# Substitutions in a minibinder against an IS1 family transposase

The target was an IS1 family transposase, or possibly one domain of it, from an unclassified *Gilliamella*.

Target sequence: MDNVIRQLLAQYEPDLYQAILNLAQAKPTEVFQQAKAFKLWLTGLLKTAFMPCDYCHSLNTIRIGHRLNFRCKTCRRTFNPLKKYQLNKLSHHERWLPFIDLLLQGETYKTIQQQLGINANTAAKWQRYFFTLMEEQGFTLLVNYCRTKRRQRYRQTWLDINANSPHIKAK

Starting binder sequence: MTEEEEFKALLDGLDEDGQELIALRFFIIEKLAEDPENLPVVKDYSKALLVIADQAGLSEEKKETIRRKIARLEEKMKEAAQ

This is the structural model for those sequences.
Amino acid sequence: MDNVIRQLLAQYEPDLYQAILNLAQAKPTEVFQQAKAFKLWLTGLLKTAFMPCDYCHSLNTIRIGHRLNFRCKTCRRTFNPLKKYQLNKLSHHERWLPFIDLLLQGETYKTIQQQLGINANTAAKWQRYFFTLMEEQGFTLLVNYCRTKRRQRYRQTWLDINANSPHIKAK
Amino acid sequence: MTEEEEFKALLDGLDEDGQELIALRFFIIEKLAEDPENLPVVKDYSKALLVIADQAGLSEEKKETIRRKIARLEEKMKEAAQ
Repeated sequence: MDNVIRQLLAQYEPDLYQAILNLAQAKPTEVFQQAKAFKLWLTGLLKTAFMPCDYCHSLNTIRIGHRLNFRCKTCRRTFNPLKKYQLNKLSHHERWLPFIDLLLQGETYKTIQQQLGINANTAAKWQRYFFTLMEEQGFTLLVNYCRTKRRQRYRQTWLDINANSPHIKAK
Repeated sequence: MTEEEEFKALLDGLDEDGQELIALRFFIIEKLAEDPENLPVVKDYSKALLVIADQAGLSEEKKETIRRKIARLEEKMKEAAQ
């Protein structure tokens, strides 16, 4: 795009300019689209103020406490919408979206531990639960993508270390 | 528990990516170690393996298990070179 044209768009058509920049910077792949859709879906699940009752389907429900539990005012039962996705067994839901981003980047368990303050066993457990959820909810490309990115990162580390060895590259 | 049993237990406790990451690379190291002249190469690959194990989040106890296994392998290579 010509620099003069770019400046005129930025000044007089800022919304169109931003849309063109987003399209030009986007790497629209099916994987990228699935990643955005999965994160949006999970965000909606975590932030909803209303949830139909799991038992009677009434909309007359209220979120109770600081957790994701709801009480139905019609049938007076308590329910947790995370339970049907088996996410009620995981803690620290505020760290889940950052964790998903690190998985999509192929980051090591050490980096995940350093950035999120969860140990490697917890990270492995969360990975199993979220990979299962991705597949069950129809985001079928994400698990292989995440695993491939991590394997590529470890291979590159191995190659970089060994490339500096005077003994391994002996001709 | 013997060192061989400890190392087998370590490998059995890894997930699929951990098995490929650690077990496969250690198998390559063991094959190189069959020739005692490869001791410098085995040492360098072993250092790289421990860096990878650290990035994979292995505990200090598990990394020490790997170090002991490597030390035993190097000892056998030095004995075979005599």

All structures and binding effects reported here were predicted by a model, and experiments might show otherwise.

## p.Ala56Lys

The first mutant placed lysine at Ala56 of the binder's third helix, which only grazed target Tyr109 and Tyr154. Predicted binding was much weaker than for the starting design. The complex could not be modelled reliably, but a positive charge may have been unwelcome so near target Arg150.

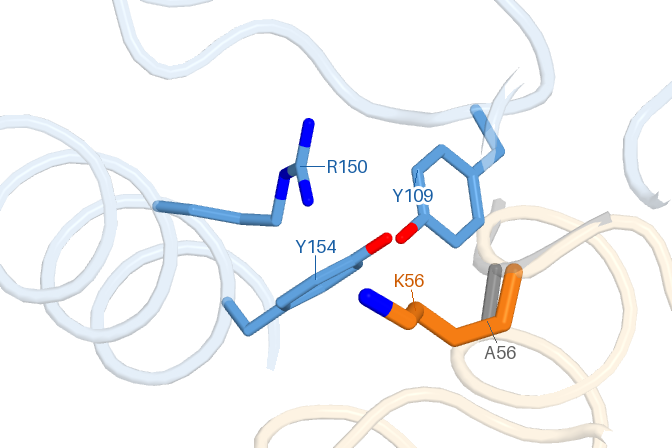
Binder p.Ala56Lys near Tyr109, Arg150 and Tyr154, with the old side chain gray, the new one orange and target residues blue. The close-ups each come from a single predicted structure, whose polar contacts are dashed; the description keeps to bonds found in a majority of the models.

## p.Asp44Glu

Binder Asp44, in the same helix, hydrogen-bonded to target Ser165 and His167 and rested against Ser165 and Ile168. Lengthening it to glutamate was expected to reduce affinity. The pose became uncertain; since the charge was unchanged, the extra methylene probably carried the carboxylate past its partners.

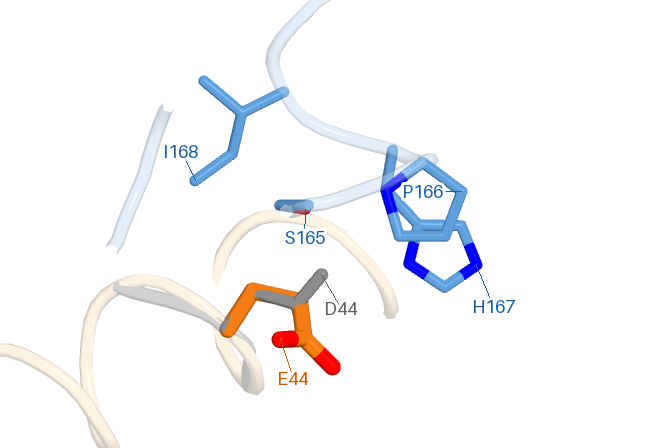
Binder p.Asp44Glu beside target Ser165, Pro166, His167 and Ile168.

## p.Arg25Asn

In the binder's second helix, Arg25 lay against target Trp158. Its replacement by asparagine was predicted to be very harmful, and no dependable pose emerged. Arginine can lay its long chain and flat cationic tip over an aromatic ring, an arrangement that a short amide probably could not reproduce.

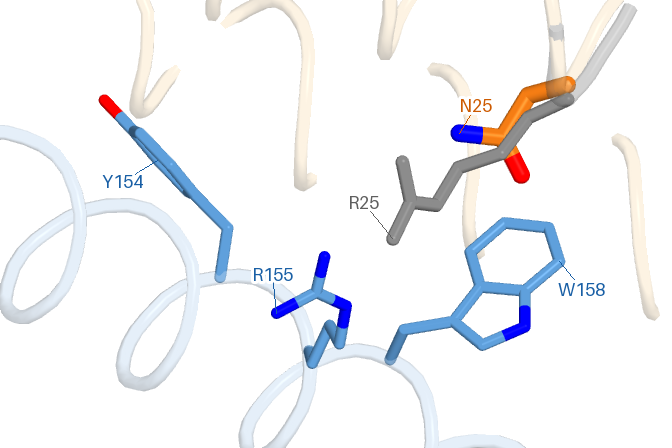
Binder p.Arg25Asn with target Tyr154, Arg155 and Trp158.

## p.Lys69Ile

Isoleucine replaced Lys69, a residue of the binder's fourth helix with no persistent target contact. Predicted binding was far weaker, and the binder's placement was unresolved. Interface contacts did not explain this, although a β-branched hydrophobic residue might have disturbed the binder's own fold.

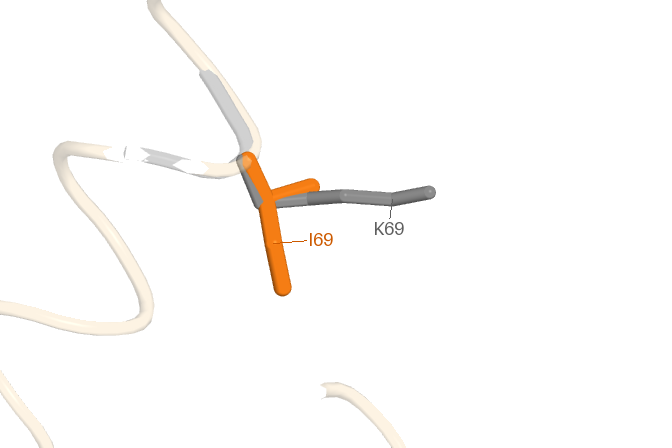
Binder p.Lys69Ile, with no target residue close enough to be drawn.

## p.Glu16Gln

Binder Glu16, in the second helix, formed salt bridges with target Arg147 and Arg151. Neutralizing it to glutamine left predicted binding essentially unchanged, and the starting sequence remained the best design so far.

Gln16 merely brushed Arg147. Binder Asp17 also lost its salt bridge to Arg151, and binder Gln55 lost its backbone hydrogen bond to Tyr154 while replacing binder Ile52 against target Thr157. The charge pairs at this site apparently contributed little overall.

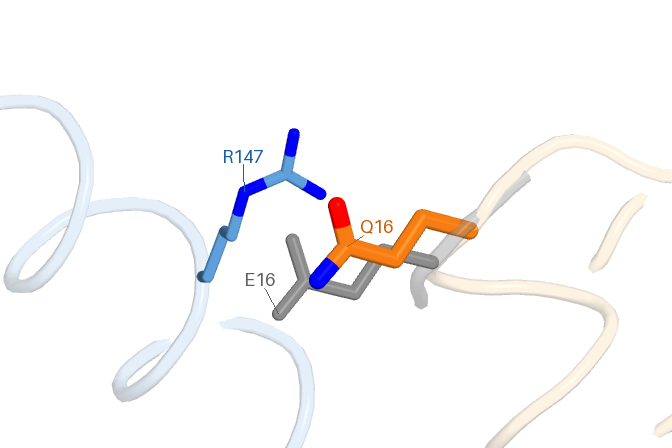
Binder p.Glu16Gln next to target Arg147.

## p.Arg25Glu

This mutant reversed the charge of binder Arg25, the residue lying on target Trp158. The substitution was expected to reduce affinity, though less severely than asparagine. Without a trustworthy pose the cause remained inferential: glutamate kept some of the length but offered the ring no cation.

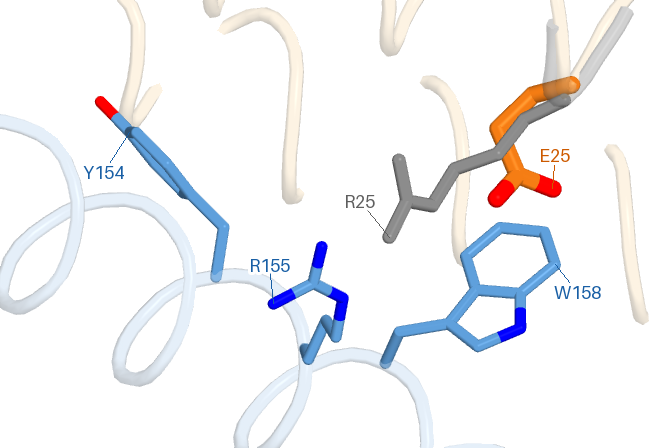
Binder p.Arg25Glu alongside target Tyr154, Arg155 and Trp158.

## p.Ala56Met

Methionine was next tried at binder Ala56, at the fringe of target Tyr109 and Tyr154. It was predicted to be harmless but offered no advantage, and was not retained.

Met56 packed against Tyr154, while binder Glu20 and Leu32 gained contacts with target Ile20 and Leu8, respectively. Because a long neutral side chain was accommodated, lysine's charge was a likelier problem than its size.

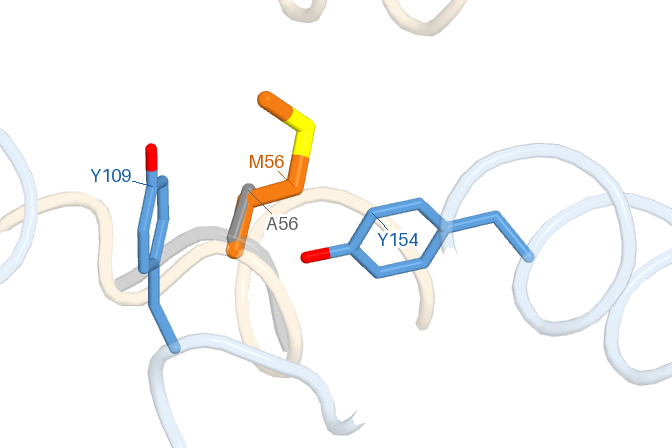
Binder p.Ala56Met with target Tyr109 and Tyr154.

## p.Arg25Gln

Glutamine offered an uncharged side chain of intermediate length in place of binder Arg25 on target Trp158. Predicted binding was weaker, with no well-defined pose. Glutamine and glutamate both fared less badly than the shorter asparagine, suggesting that reach mattered and that arginine's guanidinium group added something further.

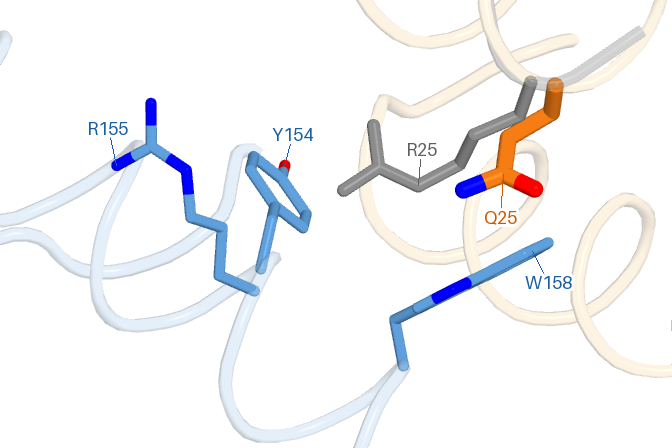
Binder p.Arg25Gln near target Tyr154, Arg155 and Trp158.

## p.Glu20Gln

Binder Glu20, in the second helix, paired with target Arg151 and Arg155. Converting it to glutamine was predicted to be harmful. The modelled complex was unreliable, but the two side chains are so similar in shape that lost charge was the probable cause. In the starting design, this acid seemed to matter more than Glu16.

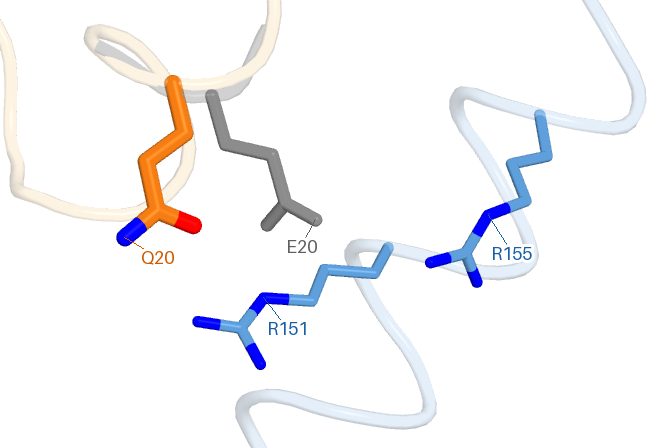
Binder p.Glu20Gln facing target Arg151 and Arg155.

## p.Gly57Asp

Aspartate was introduced at Gly57, in the loop after the binder's third helix and in marginal contact with target Tyr109 and Ala120. Lower affinity was expected for this mutant, whose docking could not be established. Glycine may have permitted a turn, or a close approach to the target, that aspartate hindered.

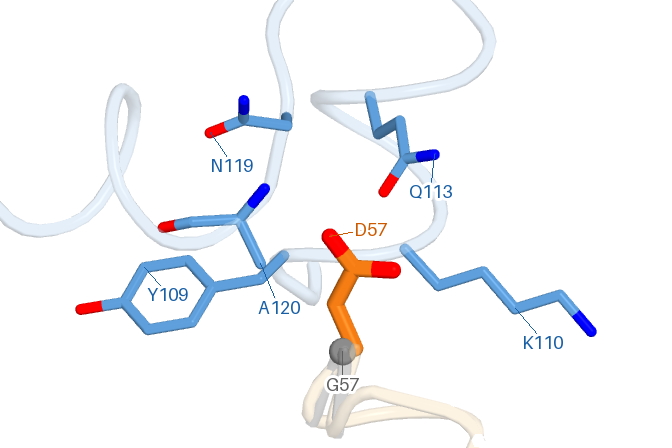
Binder p.Gly57Asp near target Tyr109, Lys110, Gln113, Asn119 and Ala120.

## p.Ile52Arg

Binder Ile52, in the third helix, nestled against target Tyr154, Thr157 and Trp158. With arginine there, predicted binding was much weaker. No credible pose was obtained, consistent with forcing a long, charged side chain into a largely hydrophobic contact.

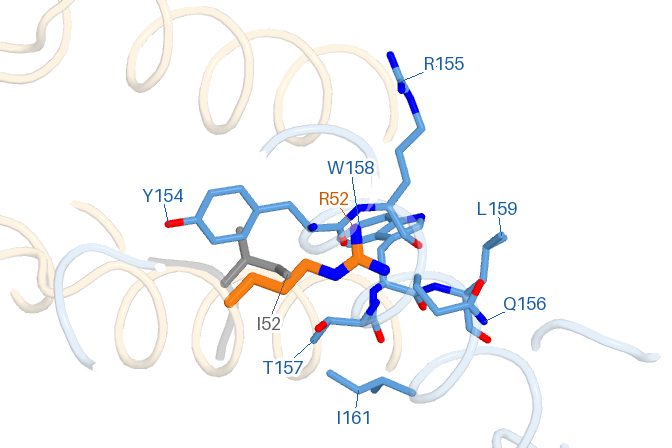
Binder p.Ile52Arg against target residues Tyr154 to Leu159 and Ile161.

## p.Val41Gln

Glutamine replaced binder Val41, which touched target His167 from early in the third helix. No appreciable change in affinity was predicted, so valine was kept.

Gln41 preserved the His167 contact. Binder Asp44 now packed on that histidine too, and binder Leu24 reached target Tyr12 and Glu13, while binder Glu16 lost its salt bridge to Arg147. Position 41 appeared to tolerate a polar side chain.

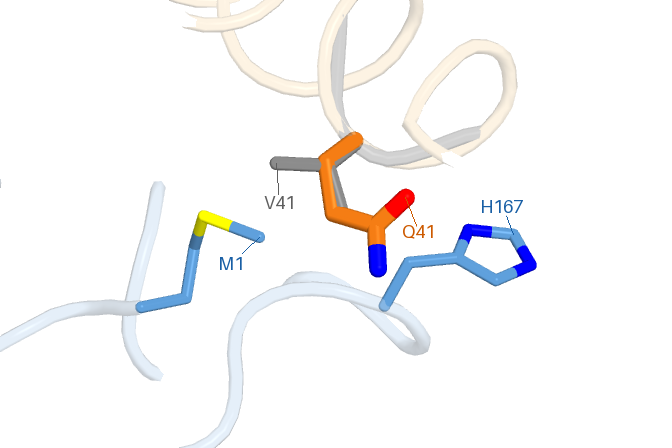
Binder p.Val41Gln with target Met1 and His167.

## p.Phe27Arg

Phe27, in the binder's second helix, had no consistent contact with the target and was changed to arginine. The substitution was expected to enhance affinity, and this mutant became the best design so far.

Arg27 lay against target Tyr12, which binder Leu24 now also touched. Binder Leu32 reached target Ile5, and binder Glu20 packed against Arg151. Arginine's reach and compatibility with aromatic rings probably helped the helix engage the target's N-terminal region.

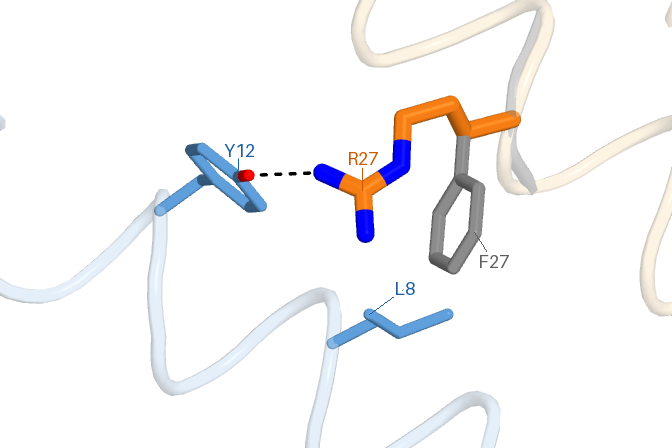
Binder p.Phe27Arg beside target Leu8 and Tyr12.

## p.Asn38Leu

With Arg27 carried forward, leucine replaced Asn38, a binder loop residue that made no lasting target contact. This was predicted to be very harmful relative to the best design so far, and left the pose in doubt. The contacts offered no explanation; asparagine may have stabilized the turn into the third helix.

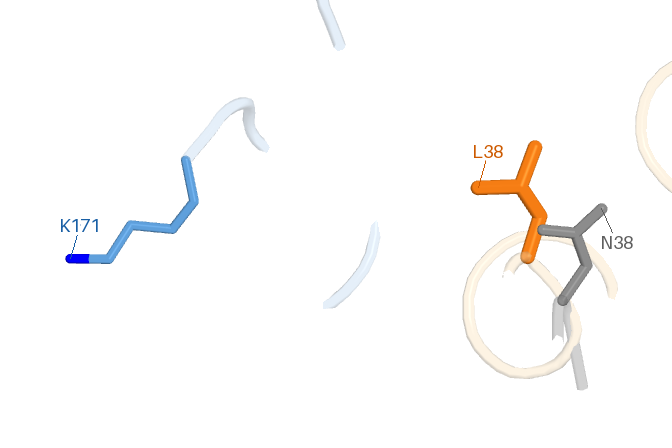
Binder p.Asn38Leu near target Lys171.

## p.Leu21Phe

Again in the Arg27 background, phenylalanine replaced binder Leu21, which rested on target Tyr154 from the second helix. Predicted binding was much stronger, and the substitution was kept.

Phe21 spanned target Tyr154, Arg155 and Trp158. Binder Asp15 gained packing against Tyr109, a salt bridge to Arg150 and a hydrogen bond to Tyr154. Meanwhile, binder Asp17 lost a hydrogen bond to target Gln127, Glu20 its packing on Arg151, and Gln55 its backbone hydrogen bond to Tyr154. The broader ring probably filled this aromatic surface more completely than leucine, outweighing those losses.

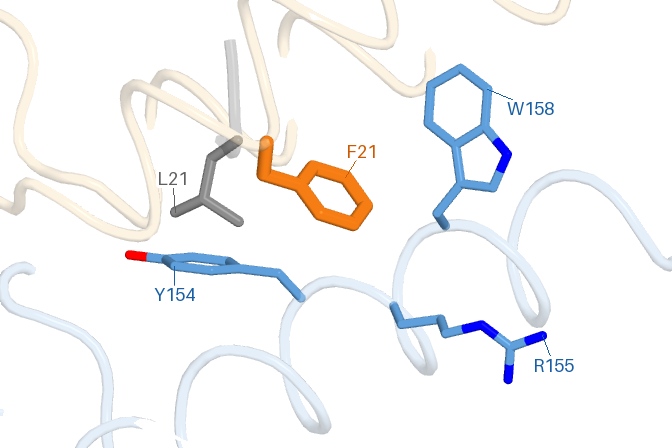
Binder p.Leu21Phe with target Tyr154, Arg155 and Trp158.

## The final design

The best design overall combined p.Phe27Arg and p.Leu21Phe. Its interface was modelled with confidence, and its predicted binding was much stronger than that of the starting design.

Final binder sequence: MTEEEEFKALLDGLDEDGQEFIALRFRIIEKLAEDPENLPVVKDYSKALLVIADQAGLSEEKKETIRRKIARLEEKMKEAAQ

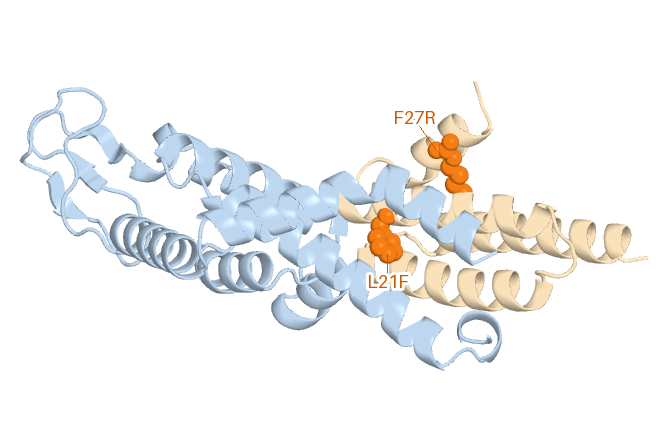
The final complex, with the target pale blue, the binder pale orange and the substituted side chains as orange spheres.

## What the target wants from a binder

The predictions favored close packing around target Tyr154 and Trp158, with an aromatic ring at binder position 21, a hydrophobic side chain at 52 and arginine at 25. In the final model, Arg25 also paired with target Glu13, despite lying near the like charge of Arg155. Binder Tyr45, Ala48 and Val51 extended this surface over target Trp158 and Ile161.

At the target's N-terminal helix, arginine at binder position 27 was favored and hydrogen-bonded to Tyr12, supported by hydrophobic residues at 24, 28 and 32. The short acid at 44 suited target Ser165. Acids at binder positions 15 to 17 met target Arg147, Arg150 and Arg151, while binder Asp54 and the Gln55 backbone held the region around target Lys110.

The predictions argued against positive charge at binder positions 52 and 56, shorter polar residues at 25, a longer acid at 44 and aspartate at 57. Neutralizing Glu20 was also unfavorable in the starting design, although its salt bridges were absent from the final model. Positions 16 and 41 tolerated glutamine, and 56 tolerated methionine. Hydrophobic replacements of binder Asn38 and Lys69 were strongly disfavored, so a lack of target contacts did not make a position safe to change.